A tyrosine, flanked by isoleucine and valine side chains, marked the patch of β-sheet on ApaG from Azotobacter vinelandii against which a 92-residue minibinder was modelled. Every structure and outcome described here was predicted by computation, and no binding was measured.

Target sequence: MSDPRYQIDVSVETRYLPEQSQPEQNRYVFAYSVTIRNNGLLPAQLLSRHWLITDGDGHVQEVRGPGVIGTQPLLGPGQSHNYDSSTLLATQVGTMQGSYQMVAEDGHAFDAPIRPFRLAVPGALH

Starting binder: ESKREILAKVPMAHIEFDKYEYRGHRYMIAIVIVEVDGEQREFPFVVPDTEEAFSNFIKFLAGDPDVPEPGPEGTGLSSEEVLEAWREDPAR

Backbone model:
């Protein structure tokens, strides 16, 4: 059972941006919108982010850094933070996953997982 | 090696955005994150908050020599000024 004090839910919406992509040059642009919600009992601060981005050829980009766009939001119970991002891939498909490094008001450090999600040009998965 | 040349050669890029209004103009602050020689590099840009400017920004990242680096053109502001203001904004 997960501890009710430390419940951070991460949801992601993705979109292929055909007007910003250049398929003839193997450049595929995806937008994604992240919502980070504290469903736990304690306030928690987002300290840093860690992303793993894998393209269809198996190339991996790892991204680490403080906050989300340099901001370390403090989320009270029921509060959320939303931000937008984009990924440029050389393939029509890829995956993203990762975690946020959090600290609760009581000093407990924990990771908020970002479950793997797919980036795909419509129709490319099959 | 220039910023443009580095960014045109990478196979993958991660781009993070923050919308920012400064002195009556709306921007997308774009932080482009790439790996160069095993090291994470970050390149900040000031992009006017329009679909056309974003599309041109992507062409610039692709190395199109006819597309200039994005900036707060026609405002009298420099990218450096807008980025500094964005970094120091307490509401951010």
């Amino acid at each position: 059972m997960s501890d009710p004090r430390y419940q951070i839910d991460v949801s992601v919406e993705t979109r292929y941006l055909p007007e910003q992509s250049q398929p003839e040059q193997n450049r595929y642009v995806f937008a994604y919108s992240v919502t980070i919600r504290n469903n736990g009992l304690l306030p928690a601060q987002l300290l840093s982010r860690h992303w793993l981005i894998t393209d269809g050829d198996g190339h991996v980009q790892e991204v680490r850094g403080p906050g989300v766009i340099g901001t370390q939001p403090l989320l009270g119970p029921g509060q959320s933070h939303n931000y937008d991002s984009s990924t440029l891939l050389a393939t029509q498909v890829g995956t993203m996953q990762g975690s946020y490094q959090m600290v609760a008001e009581d000093g407990h450090a924990f990771d908020a997982p970002i479950r793997p999600f797919r980036l795909a040009v419509p129709g490319a998965l099959h | 090696e220039s910023k443009r040349e580095i960014l045109a050669k990478v196979p993958m890029a991660h781009i993070e955005f923050d919308k920012y209004e400064y002195r009556g103009h709306r921007y997308m602050i774009a932080i482009v994150i790439v790996e160069v020689d095993g090291e994470q590099r970050e390149f900040p840009f000031v992009v006017p908050d329009t679909e056309e400017a974003f599309s041109n920004f992507i062409k610039f990242l692709a190395g199109d020599p006819d597309v200039p680096e994005p900036g707060p053109e026609g405002t009298g502001l420099s990218s450096e000024e807008v980025l500094e203001a964005w970094r120091e904004d307490p509401a951010r």

The binder's first strand paired with target residues D84 to L88 through backbone hydrogen bonds. From this strand, M12 lay against target I53, H14 hydrogen-bonded to the target tyrosine, Y32, and E16 formed a salt bridge with target R49. The binder's second helix rested on target Q20 and R27. Each design was compared with its parent, the best design up to that point.

M12->S, in the first strand, was predicted to destabilize the complex. Methionine had spread across target I53, H59, V60 and Q61, whereas serine only grazed its neighbours. The short, polar side chain probably left this patch uncovered, and methionine was kept.

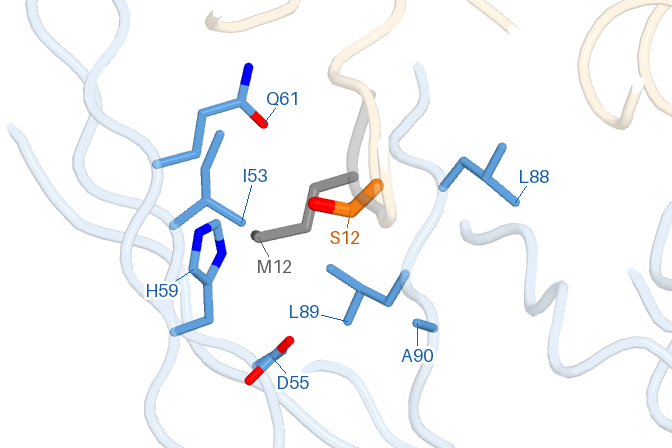
M12->S near target I53, H59 and Q61, with the old side chain gray, the new one orange and target residues blue. Only one of the repeated predictions is pictured each time, with dashes for its possible hydrogen bonds; the discussion ignores those that don't recur across predictions.

E35->S, in the second strand, was expected to enhance affinity. Glutamate had only brushed target V60 and Q61, and serine made just a glancing contact with the latter, so the contacts did not explain the gain. This design became the parent.

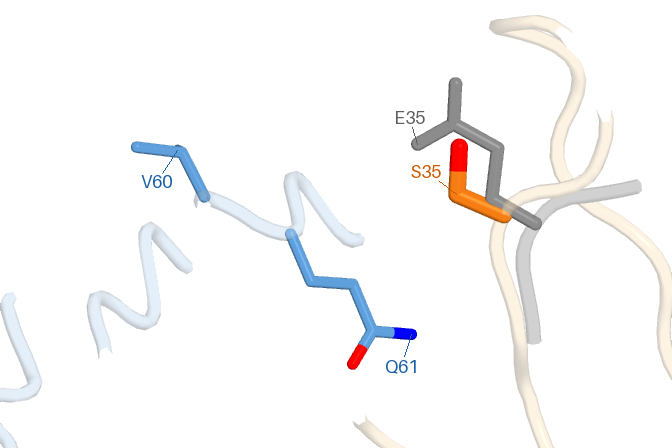
E35->S beside target V60 and Q61.

H14->L was predicted to stabilize the complex slightly. Leucine gave up the hydrogen bond to target Y32 but still nestled against target Y32, I53 and V63. These largely nonpolar surroundings may have compensated for the missing bond, and new hydrogen bonds joined the backbone of binder L7 and V10 to target R27. The mutation was carried forward.

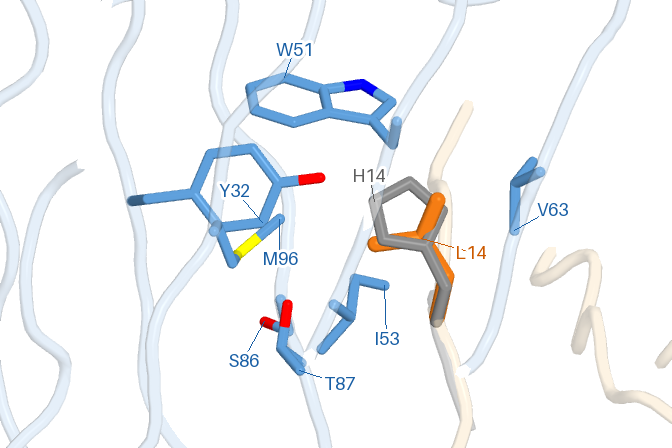
H14->L among target Y32, W51, I53 and V63.

With M12->Q, predicted affinity was essentially unchanged. Glutamine hydrogen-bonded to the backbone of target I53 and stayed against target D55, H59 and L89, although it covered less of the patch. Set beside the serine result, this suggested that length mattered more here than a strictly nonpolar character. The parent was retained.

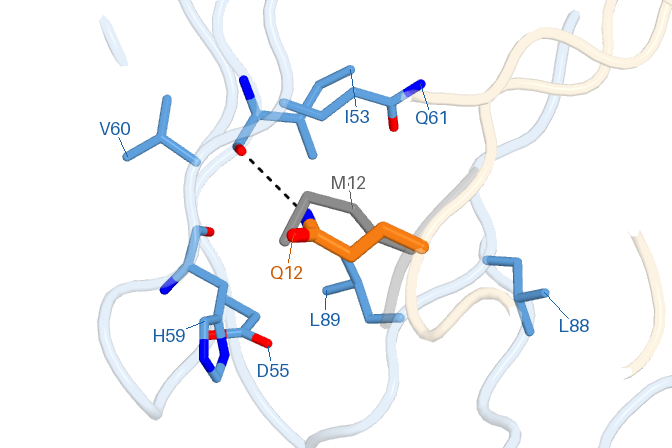
M12->Q with target I53, D55, H59 and L89.

A62->D, in the second helix, was expected to reduce affinity. Alanine had touched target R27, and aspartate added a salt bridge to it and a contact with target Q22. However, the backbone of binder A8 lost its hydrogen bond to the same arginine. The new ion pair may not have repaid the cost of stripping water from a charged group, and it was not kept.

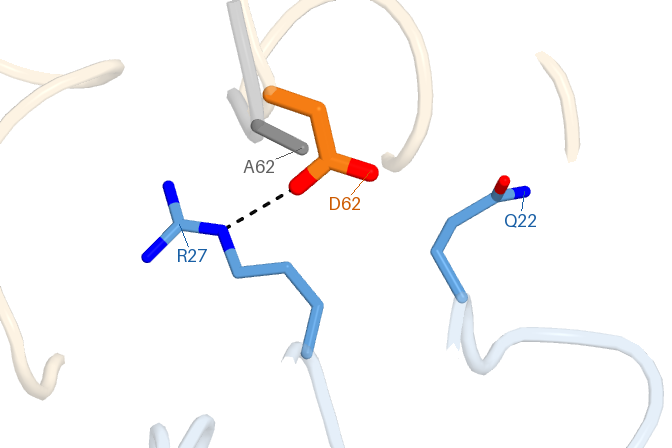
A62->D beside target Q22 and R27.

I33->A, in the second strand, was predicted to destabilize the complex severely. Isoleucine had leaned on target V63 while its backbone hydrogen-bonded to target Q61. Alanine lost that bond and scarcely reached the valine, and the binder's backbone bonds to target R27 were rearranged. The branched side chain probably helped to seat the binder, and it stayed.

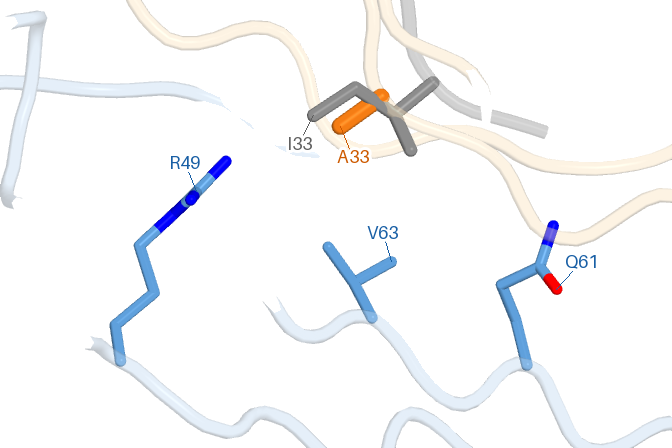
I33->A near target R49, Q61 and V63.

Together, M12->S and L14->F were expected to reduce affinity. Serine replaced methionine's broad packing with a hydrogen bond to target Q61. Phenylalanine kept target V63 but exchanged target Y32 and I53 for W51 and M96. Since the serine had been unfavorable alone, it could have accounted for the loss, leaving the effect of the aromatic ring uncertain. Neither mutation was adopted.

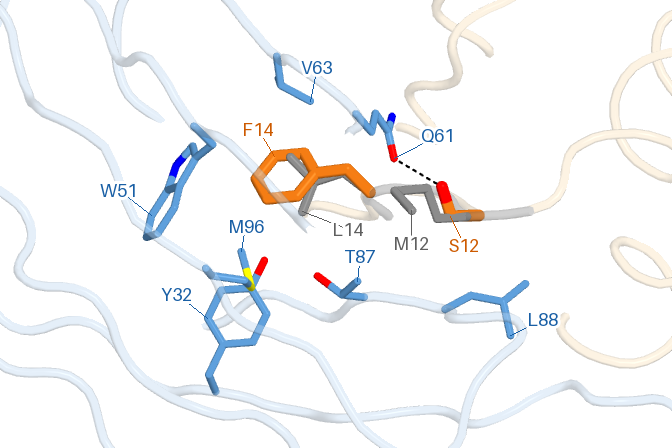
L14->F and M12->S with target Y32, W51, Q61, V63 and M96.

The pair A8->S and A62->M was predicted to stabilize the complex. In the first helix, serine preserved alanine's backbone hydrogen bond to target R27. Methionine extended the reach of binder position 62 from target R27 to Q22 and L88. A long, uncharged side chain plausibly suited this surface better than aspartate had, though neither mutation was tested alone. Both entered the parent.

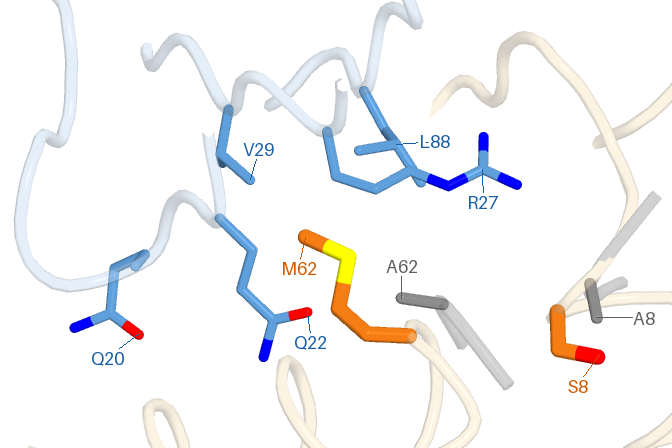
A62->M and A8->S around target Q22, R27 and L88.

A13->L with P90->K left the predicted stability about where it was. Like alanine, leucine touched target L88 and paired with its backbone, a bond that requires no particular side chain. Lysine, in a loop near the binder's end, gained a contact with target G70. The pair was set aside.

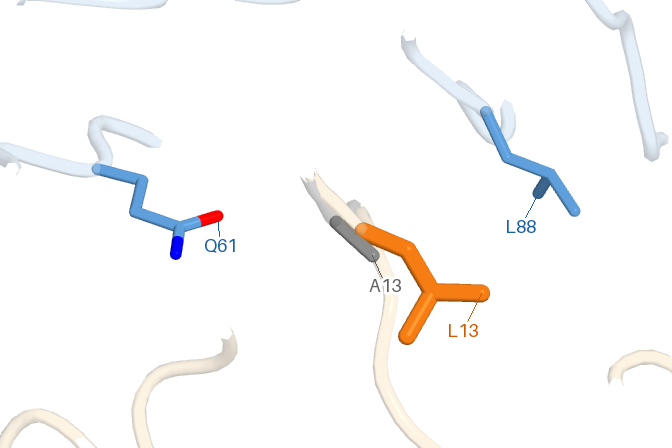
A13->L beside target Q61 and L88.

V10->D and P11->I, in the loop before the first strand, were expected to reduce affinity sharply. Valine's backbone had hydrogen-bonded to target R27, and proline's to the backbone of target A90. Both replacements made only faint contacts. Removing proline may have loosened the loop, or aspartate may have favored another conformation. The parent's loop was kept.

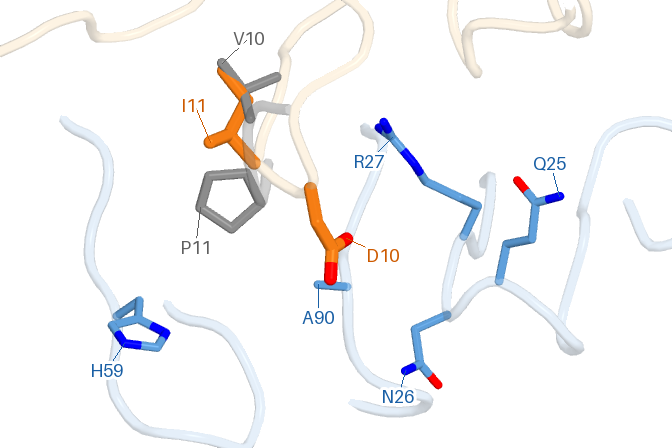
P11->I and V10->D near target Q25, N26, R27 and A90.

Combining M62->W with W86->V made no appreciable difference to expected affinity. The new tryptophan lay against target R27, V29 and L88, consistent with room for a large uncharged residue. Valine, in the third helix, lost the old tryptophan's contact with target I69. Opposing effects could have cancelled, and the parent remained.

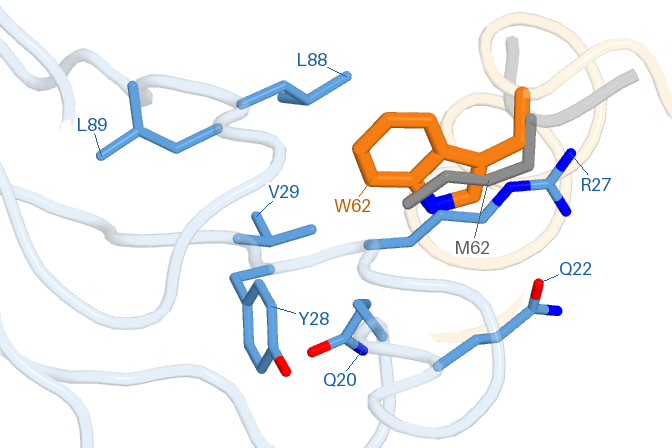
M62->W among target R27, V29 and L88.

R92->Q, at the binder's C-terminus, was predicted to leave stability much the same. Arginine had rested on target G70, which glutamine hardly reached. That contact and the positive charge apparently contributed little. The mutation was not taken forward.

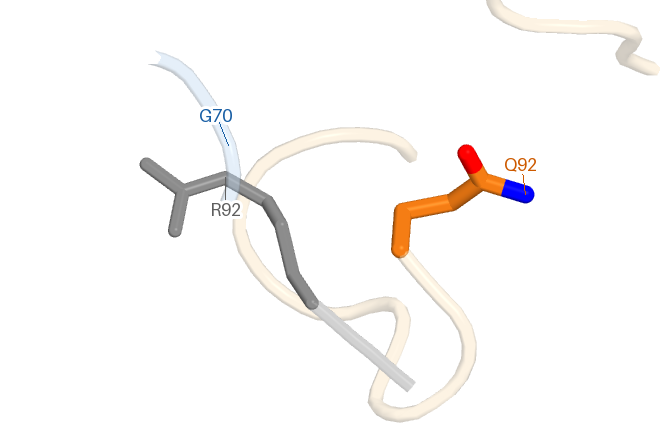
R92->Q next to target G70.

D18->S with R92->S was expected neither to enhance nor to reduce affinity. At binder position 18, in the first strand, serine kept target I69 but lost G70, while the terminal serine had no lasting contact. Both positions seemed to tolerate a small polar residue, and the parent stood.

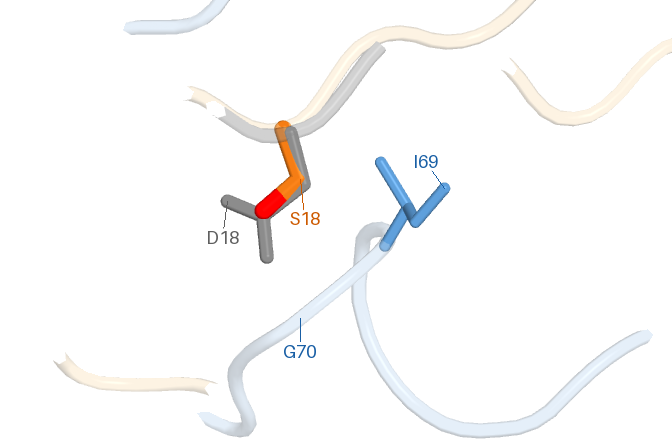
D18->S beside target I69 and G70.

A13->P and D18->V were predicted to destabilize the complex greatly. Proline retained a backbone bond with target L88, and valine still met target I69. Nearby, however, binder V10 and P11 lost their bonds to target R27 and A90, and binder M12 slipped off target I53. Proline lacks an amide hydrogen and restricts the backbone, so it may have distorted the strand, although valine could have shared the blame. Both were discarded.

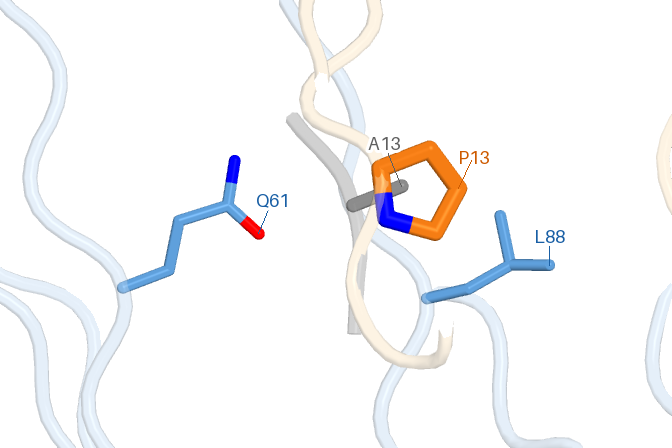
A13->P with target Q61 and L88.

A13->L together with L14->H was expected to enhance affinity slightly. Histidine restored the hydrogen bond to target Y32, leucine maintained the pairing with target L88, and binder F17 gained a backbone bond to target D84. Leucine had earlier been slightly preferred at binder position 14, so the better choice there probably depended on the rest of the sequence. This design became the parent.

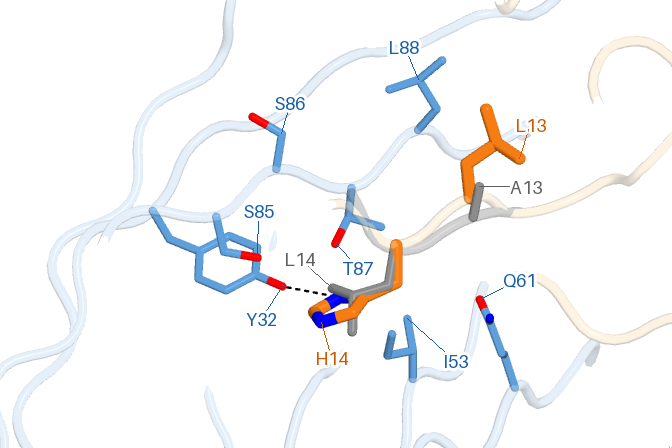
L14->H and A13->L among target Y32, I53 and L88.

F17->H had little effect on predicted stability. Histidine preserved phenylalanine's backbone bond to target D84 and its packing against target D84 and S85, while adding hydrogen bonds to target S86. These may simply have replaced bonds to water, giving no net benefit. Phenylalanine was retained.

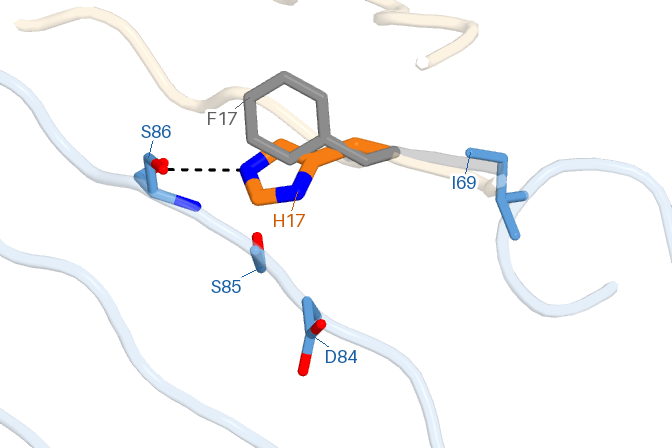
F17->H alongside target D84, S85 and S86.

E16->S was expected to reduce affinity. Serine still touched target I69 but lost glutamate's salt bridge and packing with target R49, and the neighbouring binder F17 lost its backbone bond to target D84. Glutamate's reach and negative charge probably both helped at this spot, so it stayed in place.

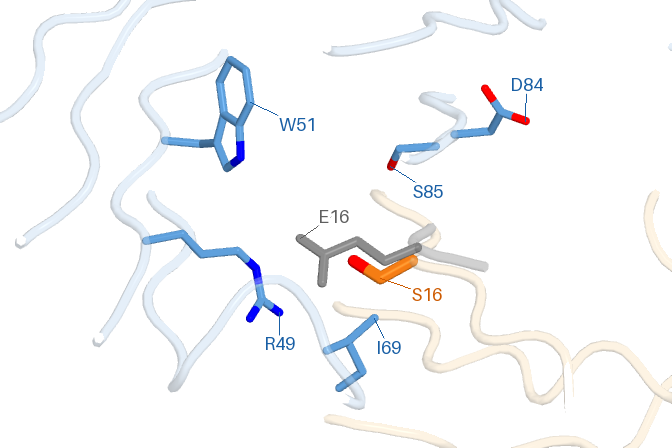
E16->S near target R49, I69 and D84.

For V34->A with D89->E, predicted affinity was about that of the parent. Binder position 34, in the second strand, only skimmed target Q61 with either side chain, and loop position 89 made no persistent contact before or after. Neither mutation was kept.

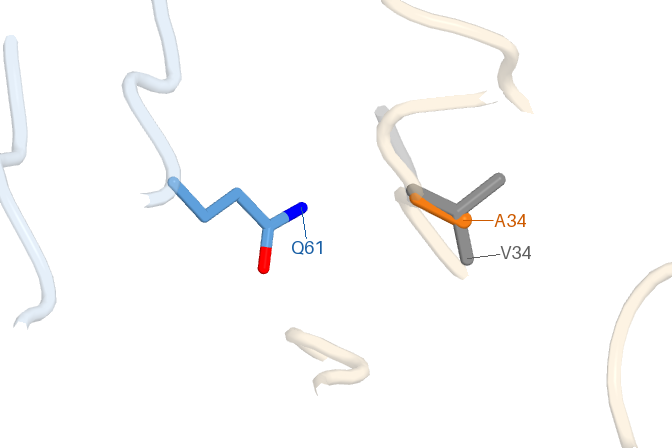
V34->A beside target Q61.

D18->W and Q40->M were predicted to destabilize the complex markedly. Tryptophan kept target I69 and added T71, but the adjacent binder F17 lost its backbone bond to target D84. In the third strand, methionine touched target V63 but could not reproduce glutamine's hydrogen bond to the backbone of target R64. The added bulk, the missing polar group or both could have been responsible, and the pair was dropped.

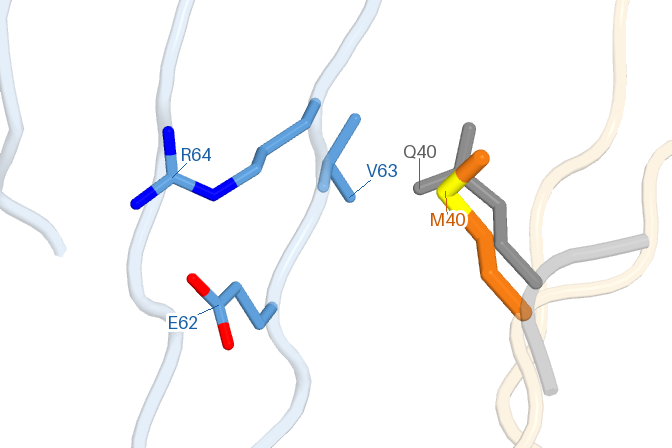
Q40->M with target E62, V63 and R64.

The best design overall carried A8->S, A13->L, E35->S and A62->M, with histidine restored at binder position 14. Together, these mutations were predicted to stabilize the complex greatly relative to the start, and the interface was modelled with confidence.

Final binder: ESKREILSKVPMLHIEFDKYEYRGHRYMIAIVIVSVDGEQREFPFVVPDTEEAFSNFIKFLMGDPDVPEPGPEGTGLSSEEVLEAWREDPAR

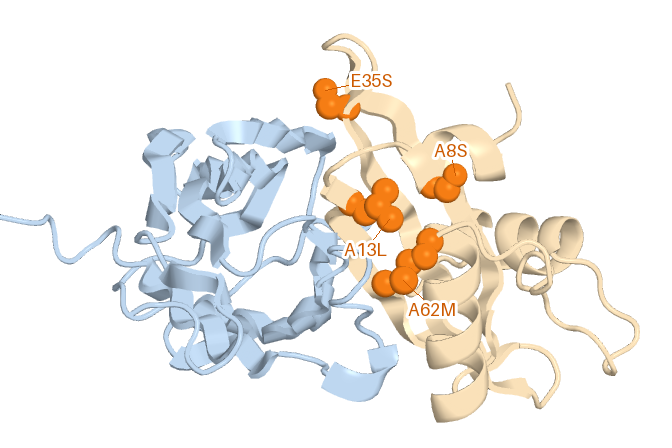
The whole final complex, with the target pale blue, the binder pale orange and the side chains that differ from the start as orange spheres.

Against ApaG, the predictions favored a binder strand that paired with target D84 to L88, entered from a loop whose P11 bonded to the backbone of target A90. Along that strand, they favored a long side chain such as methionine or glutamine at position 12, histidine or leucine at 14 against target Y32, I53 and V63, and glutamate at 16 opposite target R49. Binder I33 supplied branched nonpolar packing on target V63. The best models also had a large uncharged residue at binder position 62 against target R27 and L88, a glutamine at 40 bonded to the target backbone, and serine rather than glutamate at 35.

The predictions disfavored shortening binder residues 12, 16 or 33 to serine or alanine, and placing aspartate at 62. Paired mutations also argued for caution over proline at 13, changes to the loop at 10 and 11, and bulk at 18 combined with loss of the glutamine at 40. The binder's C-terminal loop appeared to matter little, and an extra hydrogen bond or salt bridge was not enough in itself to raise predicted affinity.